Nanobody substitutions against ribosomal protein bL17

An aspartate on a helix, in a patch of surface shared with a proline and several lysines, was the most distinctive residue of the site on the target, large ribosomal subunit protein bL17. All structures and binding outcomes here were predicted by computation, and none came from an experiment.

Target sequence: MAYRKLGINMARRKALLRNIVTSLLKHGKIETTEAKAKELNAFAEKMITLAKKGDLAAKRQAMSFLLDESVVIQLFDQIGPKYADRQGGYTRIIRTGFRRGDAAEMVLVELVD

Starting nanobody sequence: DVQLVESGGGLVQAGGSLRLSCAASGFTLSTGIMYWGRQAPGKGREWVSGIRLEGGTTAYASSVKGRFTISRDNAKNTLYLQMNNLKPEDTALYYCARAVFDYSTGRLISYWGQGTQVTVSS

Predicted structure:
Amino acid sequence: MAYRKLGINMARRKALLRNIVTSLLKHGKIETTEAKAKELNAFAEKMITLAKKGDLAAKRQAMSFLLDESVVIQLFDQIGPKYADRQGGYTRIIRTGFRRGDAAEMVLVELVD
Amino acid sequence: DVQLVESGGGLVQAGGSLRLSCAASGFTLSTGIMYWGRQAPGKGREWVSGIRLEGGTTAYASSVKGRFTISRDNAKNTLYLQMNNLKPEDTALYYCARAVFDYSTGRLISYWGQGTQVTVSS
């Protein structure tokens, strides 16, 4: 088993996810491939759960993942309270077509209102 | 025992104002999240505005931002929603809620009041 190569690929994938999760929370929407959208949604939900907790430990955990401190502030002060009456389902996926070249199925992921 | 009692609803003309009150008992307004939600006839619940009690930071749905203001009075243990420039689409049952994180389940547990009706006529 290529244990070391798998670990490096996971680190690169995680760095990509940190970028797109940060963008989603910052802008409320992001266009990406369908494959990445599933992982994006899982991590976005984790971040929103931390914001619902609201304590210092949760804030530190979000700061260790998200790439922009202002996004962490927005997450805890605006986004978390917004979803206090909802248990999951904070995002929706809208299919937008196929990307030229590799024909990857593209989606728009947005935070639900 | 947590109790939330809303008041201040009524009938108002479009463009008018109302102030809703939510009297809280069984806890103090010091930690957690409180929010106002609404439910129009035949529609699902909609989050309107919330406040993180520790720092007093407020948040608003895009449909009400600039028109509604959430506030609190800790001495009276009461949450408020000032609603200005009301529109017919603001017609709904308005309820306040307190959300507390439950560490045993890892979920927010919400306590709701029974609501107060707001009707905006054109």

Residues were numbered sequentially along each chain, without an antibody numbering scheme. Each mutant was made from and compared with the baseline, the best design up to that point. The first baseline was the starting nanobody, which could not be placed reliably on the target.

1. Leu29 to Ser in the binder's CDR1, together with Leu108 to Gly in CDR3, had a negative predicted effect. Both substitutions removed hydrophobic bulk, and glycine may also have loosened CDR3. Neither the baseline nor the mutant had a dependable binding geometry, so contacts could not explain the result. Both leucines stayed.

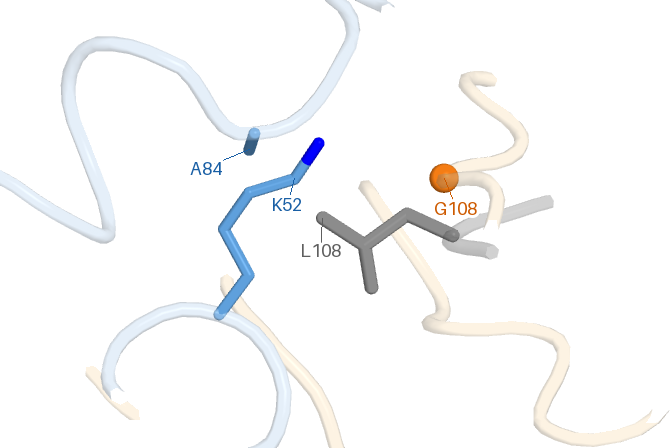
Leu108 to Gly is shown with target Lys52 and Ala84, the old side chain in gray, the new one in orange and the target's residues in blue. Dashes in these pictures mark polar contacts in a single prediction; a bond that most other predictions lack is treated as absent in the text.

2. For Ile33 to Tyr in CDR1 with Thr57 to Ser in CDR2, the predicted effect was negative. The first put a larger aromatic ring and a hydroxyl in place of a branched aliphatic side chain, while the second removed only a methyl group. The binder's placement remained uncertain, and this pair alone could not show which substitution was responsible.

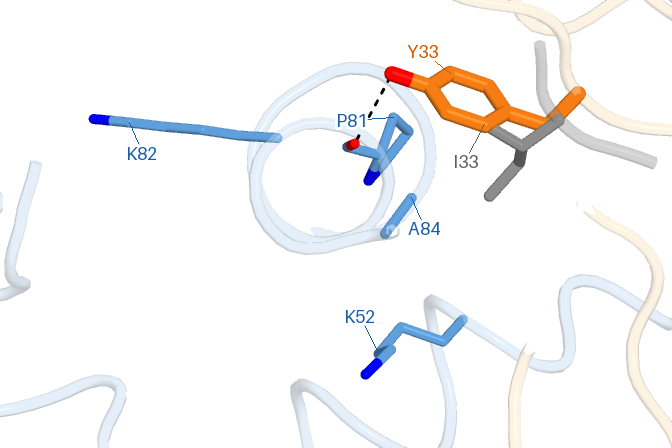
Ile33 to Tyr is shown with target Lys52, Pro81, Lys82 and Ala84.

3. Made alone, Ile33 to Tyr had a negative predicted effect. Tyrosine was therefore unfavorable in this background even with Thr57 intact. The CDR1 position may have suited a more compact, nonpolar side chain, although there were no trustworthy contacts to support that inference.

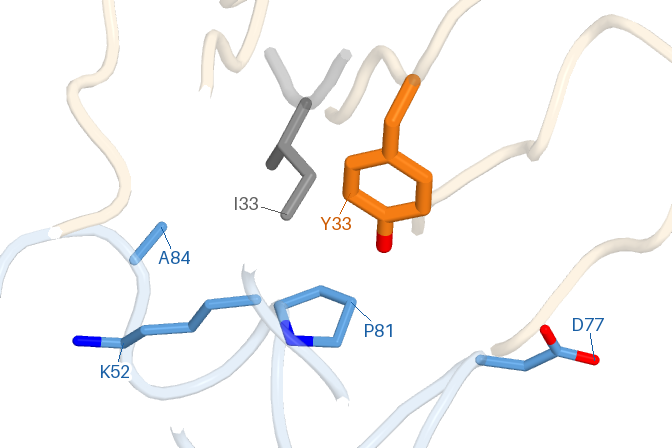
Ile33 to Tyr appears with target Lys52, Asp77, Pro81 and Ala84.

4. Changing Tyr35 to Leu, at the end of CDR1, gave a negative predicted effect. Leucine preserved hydrophobic character but gave up the flat ring and its hydrogen-bonding hydroxyl. Without a settled model of the complex, it was unclear which loss mattered, and Tyr35 was retained.

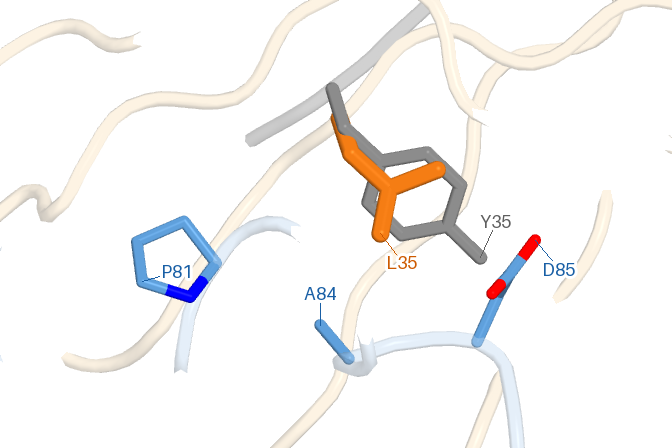
Tyr35 to Leu is drawn with target Pro81, Ala84 and Asp85.

5. Ile33 to Tyr was combined with Phe101 to Asp in CDR3, and the predicted effect was negative. Aspartate replaced a hydrophobic ring with a short, charged group. Since Tyr33 had already been unfavorable alone and the binding mode was unresolved, the mutant said little about Asp101 itself.

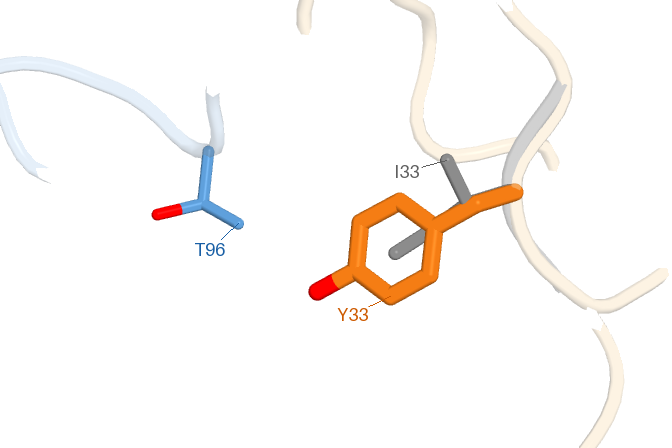
Ile33 to Tyr is shown with target Thr96, with the two binders superimposed.

6. Arg107 to Leu in CDR3 was negative in its predicted effect. It exchanged a long, positively charged side chain for a shorter hydrophobic one, which generally helps only if the new group can be buried. No credible interface emerged to show whether it was, and the baseline kept Arg107.

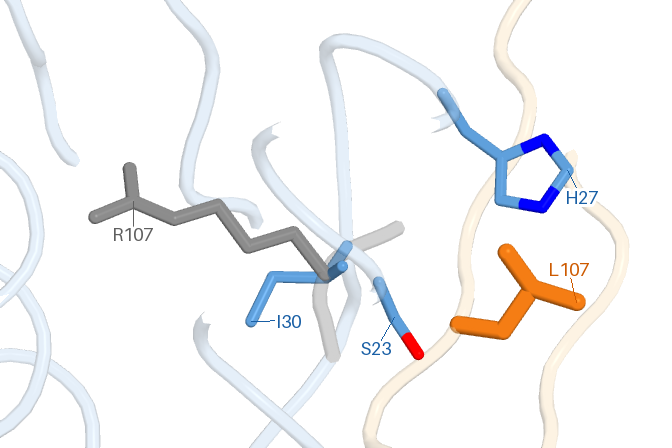
An overlay shows Arg107 to Leu with target Ser23, His27 and Ile30.

7. With Tyr103 to Trp in CDR3, the predicted effect was negative. The position stayed aromatic but grew larger and traded a hydroxyl for an indole NH. Either shape or hydrogen bonding could have mattered, but the docking was too uncertain to tell.

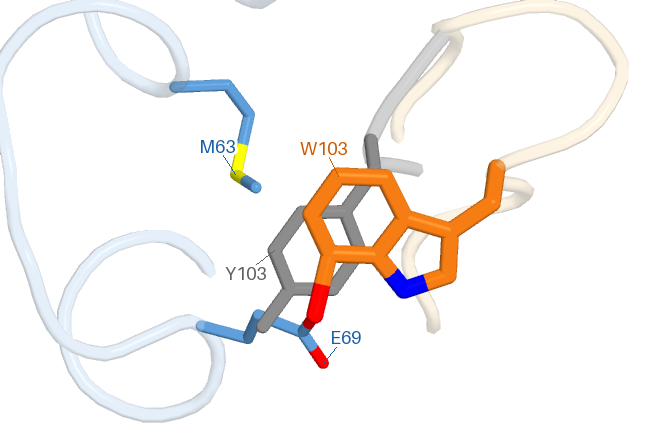
An overlay shows Tyr103 to Trp with target Met63 and Glu69.

8. Two CDR3 substitutions, Phe101 to Tyr and Arg107 to Tyr, together produced a negative predicted effect. One added a hydroxyl to an existing ring, and the other replaced a positive charge with a neutral aromatic group. Both mutants lacking Arg107 had now fallen below the baseline, but here the cost could not be assigned to either position or to any contact.

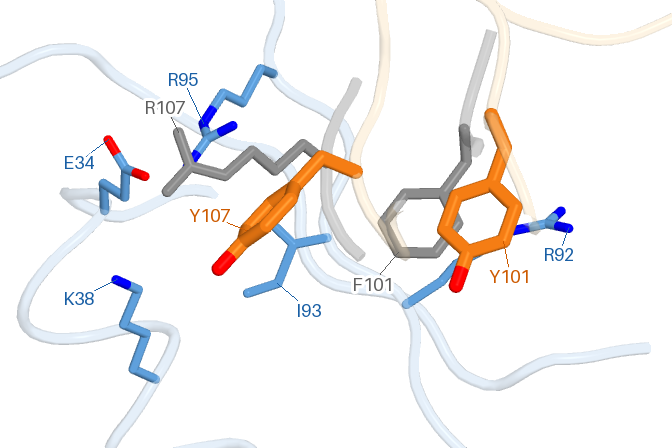
Phe101 to Tyr and Arg107 to Tyr are overlaid beside target Glu34, Lys38, Arg92, Ile93 and Arg95.

9. Pairing Arg52 to Asn in CDR2 with Gly106 to Ala in CDR3 led to a negative predicted effect. Asparagine could still donate hydrogen bonds but lacked arginine's reach and charge, while alanine narrowed the backbone conformations open to the loop. The mutant found no well-defined position on the target, leaving the cause open.

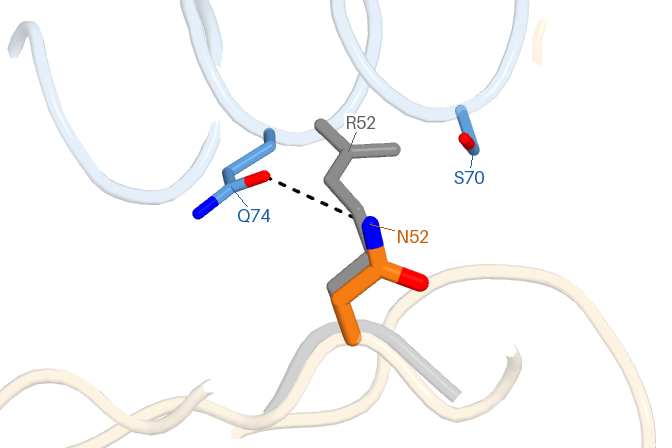
Arg52 to Asn is shown in superposition with target Ser70 and Gln74.

10. Arg52 to Ile and Leu108 to Gln had a negative predicted effect as a pair. They shifted polarity in opposite directions, making a charged CDR2 position hydrophobic and a hydrophobic CDR3 position polar. No reliable contacts were available to separate the two, and neither was kept.

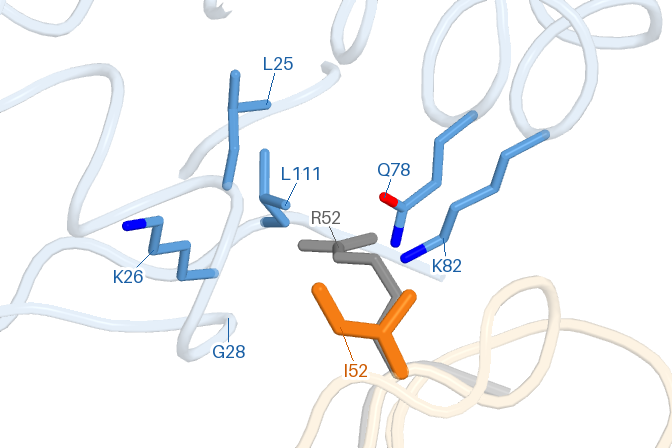
An overlay shows Arg52 to Ile with target residues including Leu25, Lys26, Gln78 and Lys82.

11. For Ala59 to Arg in CDR2, the prediction was a negative effect. A methyl group became a long, charged side chain that needed more room and either solvent or a polar partner. Crowding was one possible cause, though the modelled complex was too doubtful to confirm it.

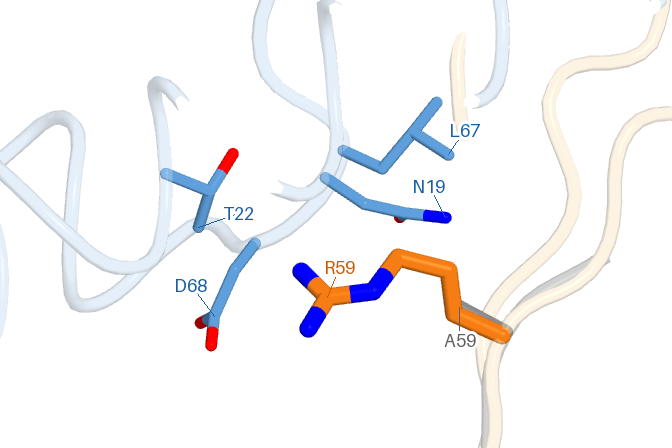
Ala59 to Arg is overlaid beside target Asn19, Thr22, Leu67 and Asp68.

12. Arg52 to Glu, a charge reversal in CDR2, had a negative predicted effect. This mutant changed position 52 alone, so it showed directly that arginine was preferred over glutamate. With the binder's orientation undetermined, charge, length and hydrogen-bond donation were all possible reasons. The starting nanobody remained the baseline.

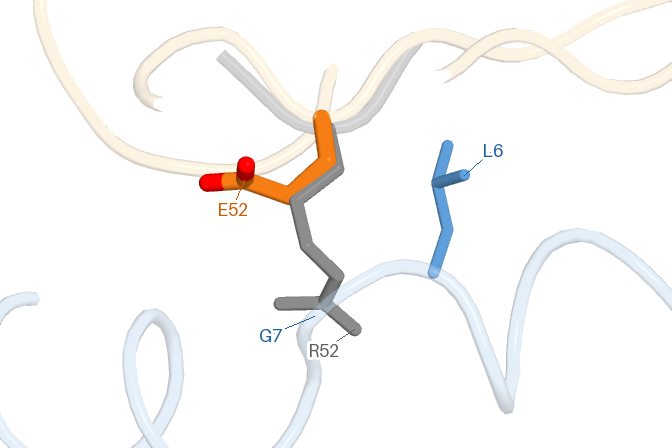
An overlay shows Arg52 to Glu with target Leu6 and Gly7.

13. Phe101 to Trp in CDR3 had a large positive predicted effect. With phenylalanine the binder had lacked a defined binding mode, whereas the mutant adopted one in which Trp101 lay against Thr49, Lys52 and Lys53 on a target helix. Lysine has a long hydrocarbon stem beneath its charged tip, and the broad indole plausibly covered these stems and the threonine better than a single ring could. Aspartate and tyrosine, tried here only alongside other substitutions, also lacked that surface. Trp101 was carried forward in the new baseline.

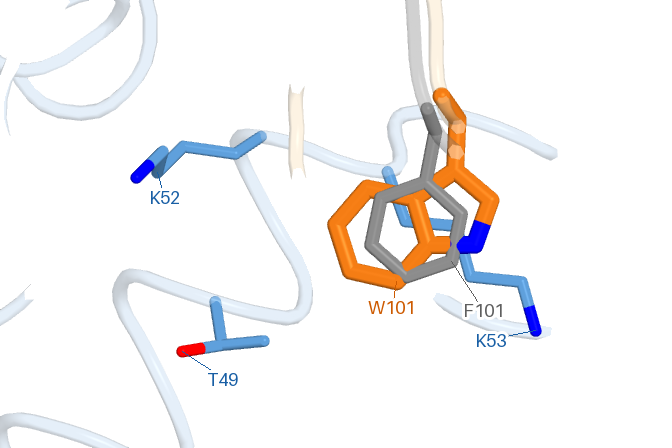
Phe101 to Trp is shown with target Thr49, Lys52 and Lys53.

14. Gly55 to Thr and Thr57 to Ser were made together in CDR2, and the predicted effect was strongly positive. Gly55 had made no consistent contact with the target, but Thr55 rested against target Asp77 and formed a hydrogen bond to it. Ser57 kept both the hydrogen bond and the packing that Thr57 had made with the same aspartate, and binder Arg52 now packed against it too. A carboxylate can accept several hydrogen bonds, so surrounding it with hydroxyls and a nearby positive charge probably suited it well. The new contacts pointed toward position 55, but neither substitution was tested alone, so the credit belonged to the pair. Both entered the baseline.

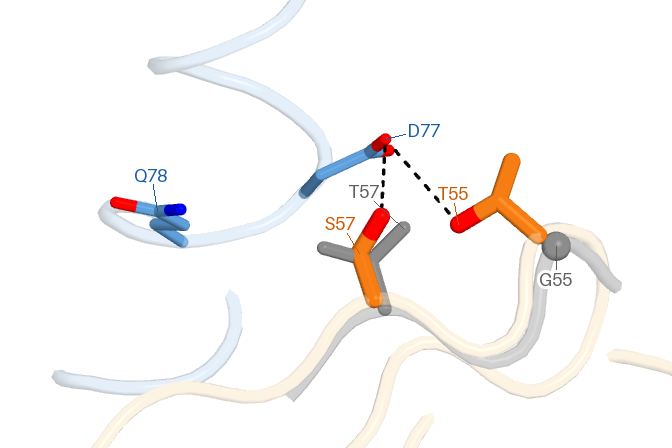
Gly55 to Thr and Thr57 to Ser are shown with target Asp77 and Gln78.

15. For Arg52 to Lys in CDR2 with Leu108 to Ile in CDR3, the predicted effect was strongly negative. In the baseline, binder Arg52 had hydrogen-bonded to the backbone of target Ala51 and Phe76 while lying against Asp77. Binder Leu108 had packed against target Lys52 and Ala84 and made a backbone hydrogen bond to Gln87. The mutant could no longer be placed with confidence. Lysine kept the charge but lacked the forked guanidinium group that probably let arginine bridge two parts of the target, while isoleucine's branch near the backbone may have disturbed the fit of CDR3. Either could have caused the drop, and both were discarded.

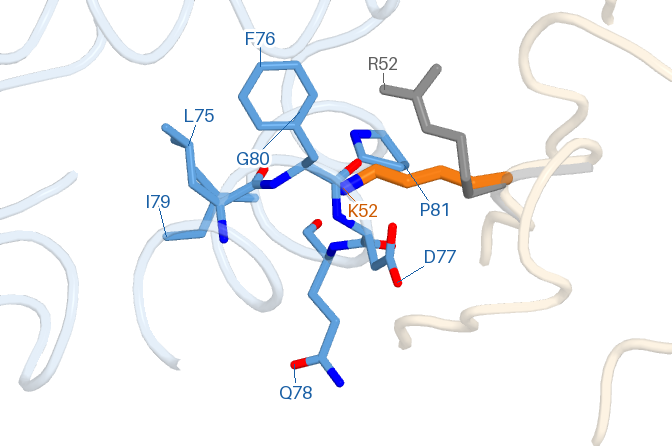
An overlay shows Arg52 to Lys with the target stretch from Leu75 to Pro81.

16. Changing Thr55 to His in CDR2 gave a negative predicted effect. Where threonine had both packed against target Asp77 and hydrogen-bonded to it, histidine only grazed it. Binder Arg52 also lost its packing against Asp77, as did framework Trp112 against target Asp85. The bulkier ring seemed unable to put a donor where the short hydroxyl had been, and it may have shifted the binder a little. Thr55 stayed.

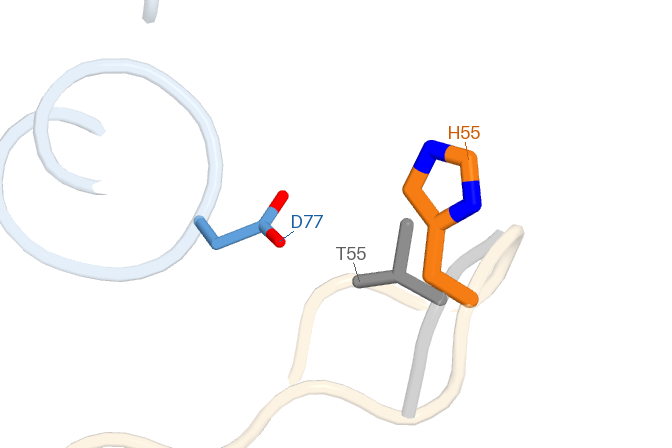
Thr55 to His is shown with target Asp77.

17. Arg52 to Tyr in CDR2, combined with Ser110 to Asp in CDR3, had a large negative predicted effect. Arg52 had linked the backbone of target Ala51 and Phe76 and leaned on Asp77, whereas Ser110 had only brushed target Ala84 and Asp85. No dependable binding geometry survived in the mutant. Tyrosine probably could not reproduce arginine's hydrogen bonds, and Asp110 may have been repelled by target Asp85. The two effects could not be separated, and the baseline was unchanged.

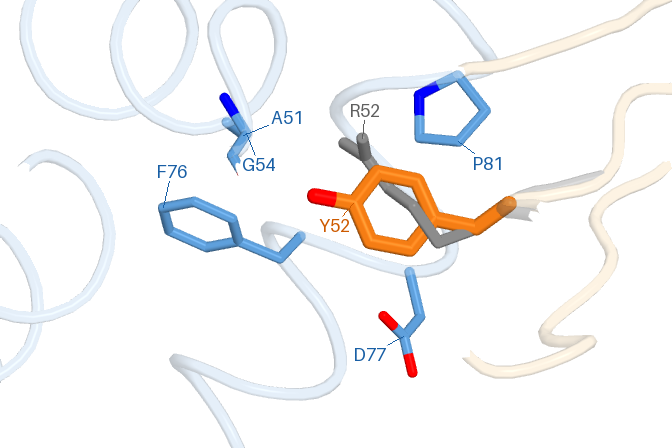
An overlay shows Arg52 to Tyr with target Ala51, Gly54, Phe76, Asp77 and Pro81.

The best design overall was mutant 14, which carried Gly55 to Thr, Thr57 to Ser and Phe101 to Trp. Its predicted binding was far better than that of the starting nanobody, and its interface was modelled with moderate confidence.

Final sequence: DVQLVESGGGLVQAGGSLRLSCAASGFTLSTGIMYWGRQAPGKGREWVSGIRLETGSTAYASSVKGRFTISRDNAKNTLYLQMNNLKPEDTALYYCARAVWDYSTGRLISYWGQGTQVTVSS

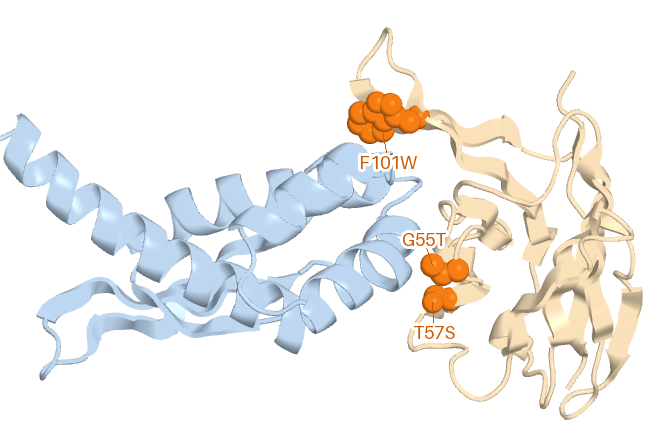
The whole final complex is shown with the target in pale blue, the binder in pale orange and the side chains that differ from the start as orange spheres.

The predictions favored a binder that engaged two neighboring helical patches. Against target Thr49, Lys52 and Lys53, they favored a broad aromatic side chain at binder position 101, where tryptophan gave the only large gain traced to a single substitution. Around target Asp77, they favored short hydroxyl-bearing residues, Thr55 and Ser57, with binder Arg52 reaching the backbone of target Ala51 and Phe76. Every mutant that replaced this arginine fared worse, although only the glutamate was tested alone.

Other binder residues completed the modelled interface. In CDR3, Tyr103 lay against target Lys53 and hydrogen-bonded to Asp55, Arg107 rested on Gln87, and Leu108 supplied a hydrophobic surface for Lys52 and Ala84. In the other loops, the compact Ile33 met target Pro81, the ring of Tyr35 covered Ala84 and Asp85, and the small Ala59 sat against Gln78. The framework also took part, though it was never varied. Its Trp47 packed against target Pro81 and Lys82 and hydrogen-bonded to the Pro81 backbone, while target Asp85 formed a salt bridge with binder Arg45 and packed against binder Trp112.

The predictions disfavored histidine at binder position 55 and, on weaker evidence from a background with no defined binding mode, extra bulk at positions 33, 59 and 103 and leucine at 35 or 107. An acidic residue near target Asp85 was suspect but was not tested alone. Even the conservative-looking pair of Arg52 to Lys and Leu108 to Ile was costly, so the predictions favored keeping Arg52 and Leu108 as they were, along with tryptophan at 101 and small hydrogen-bond donors at 55 and 57.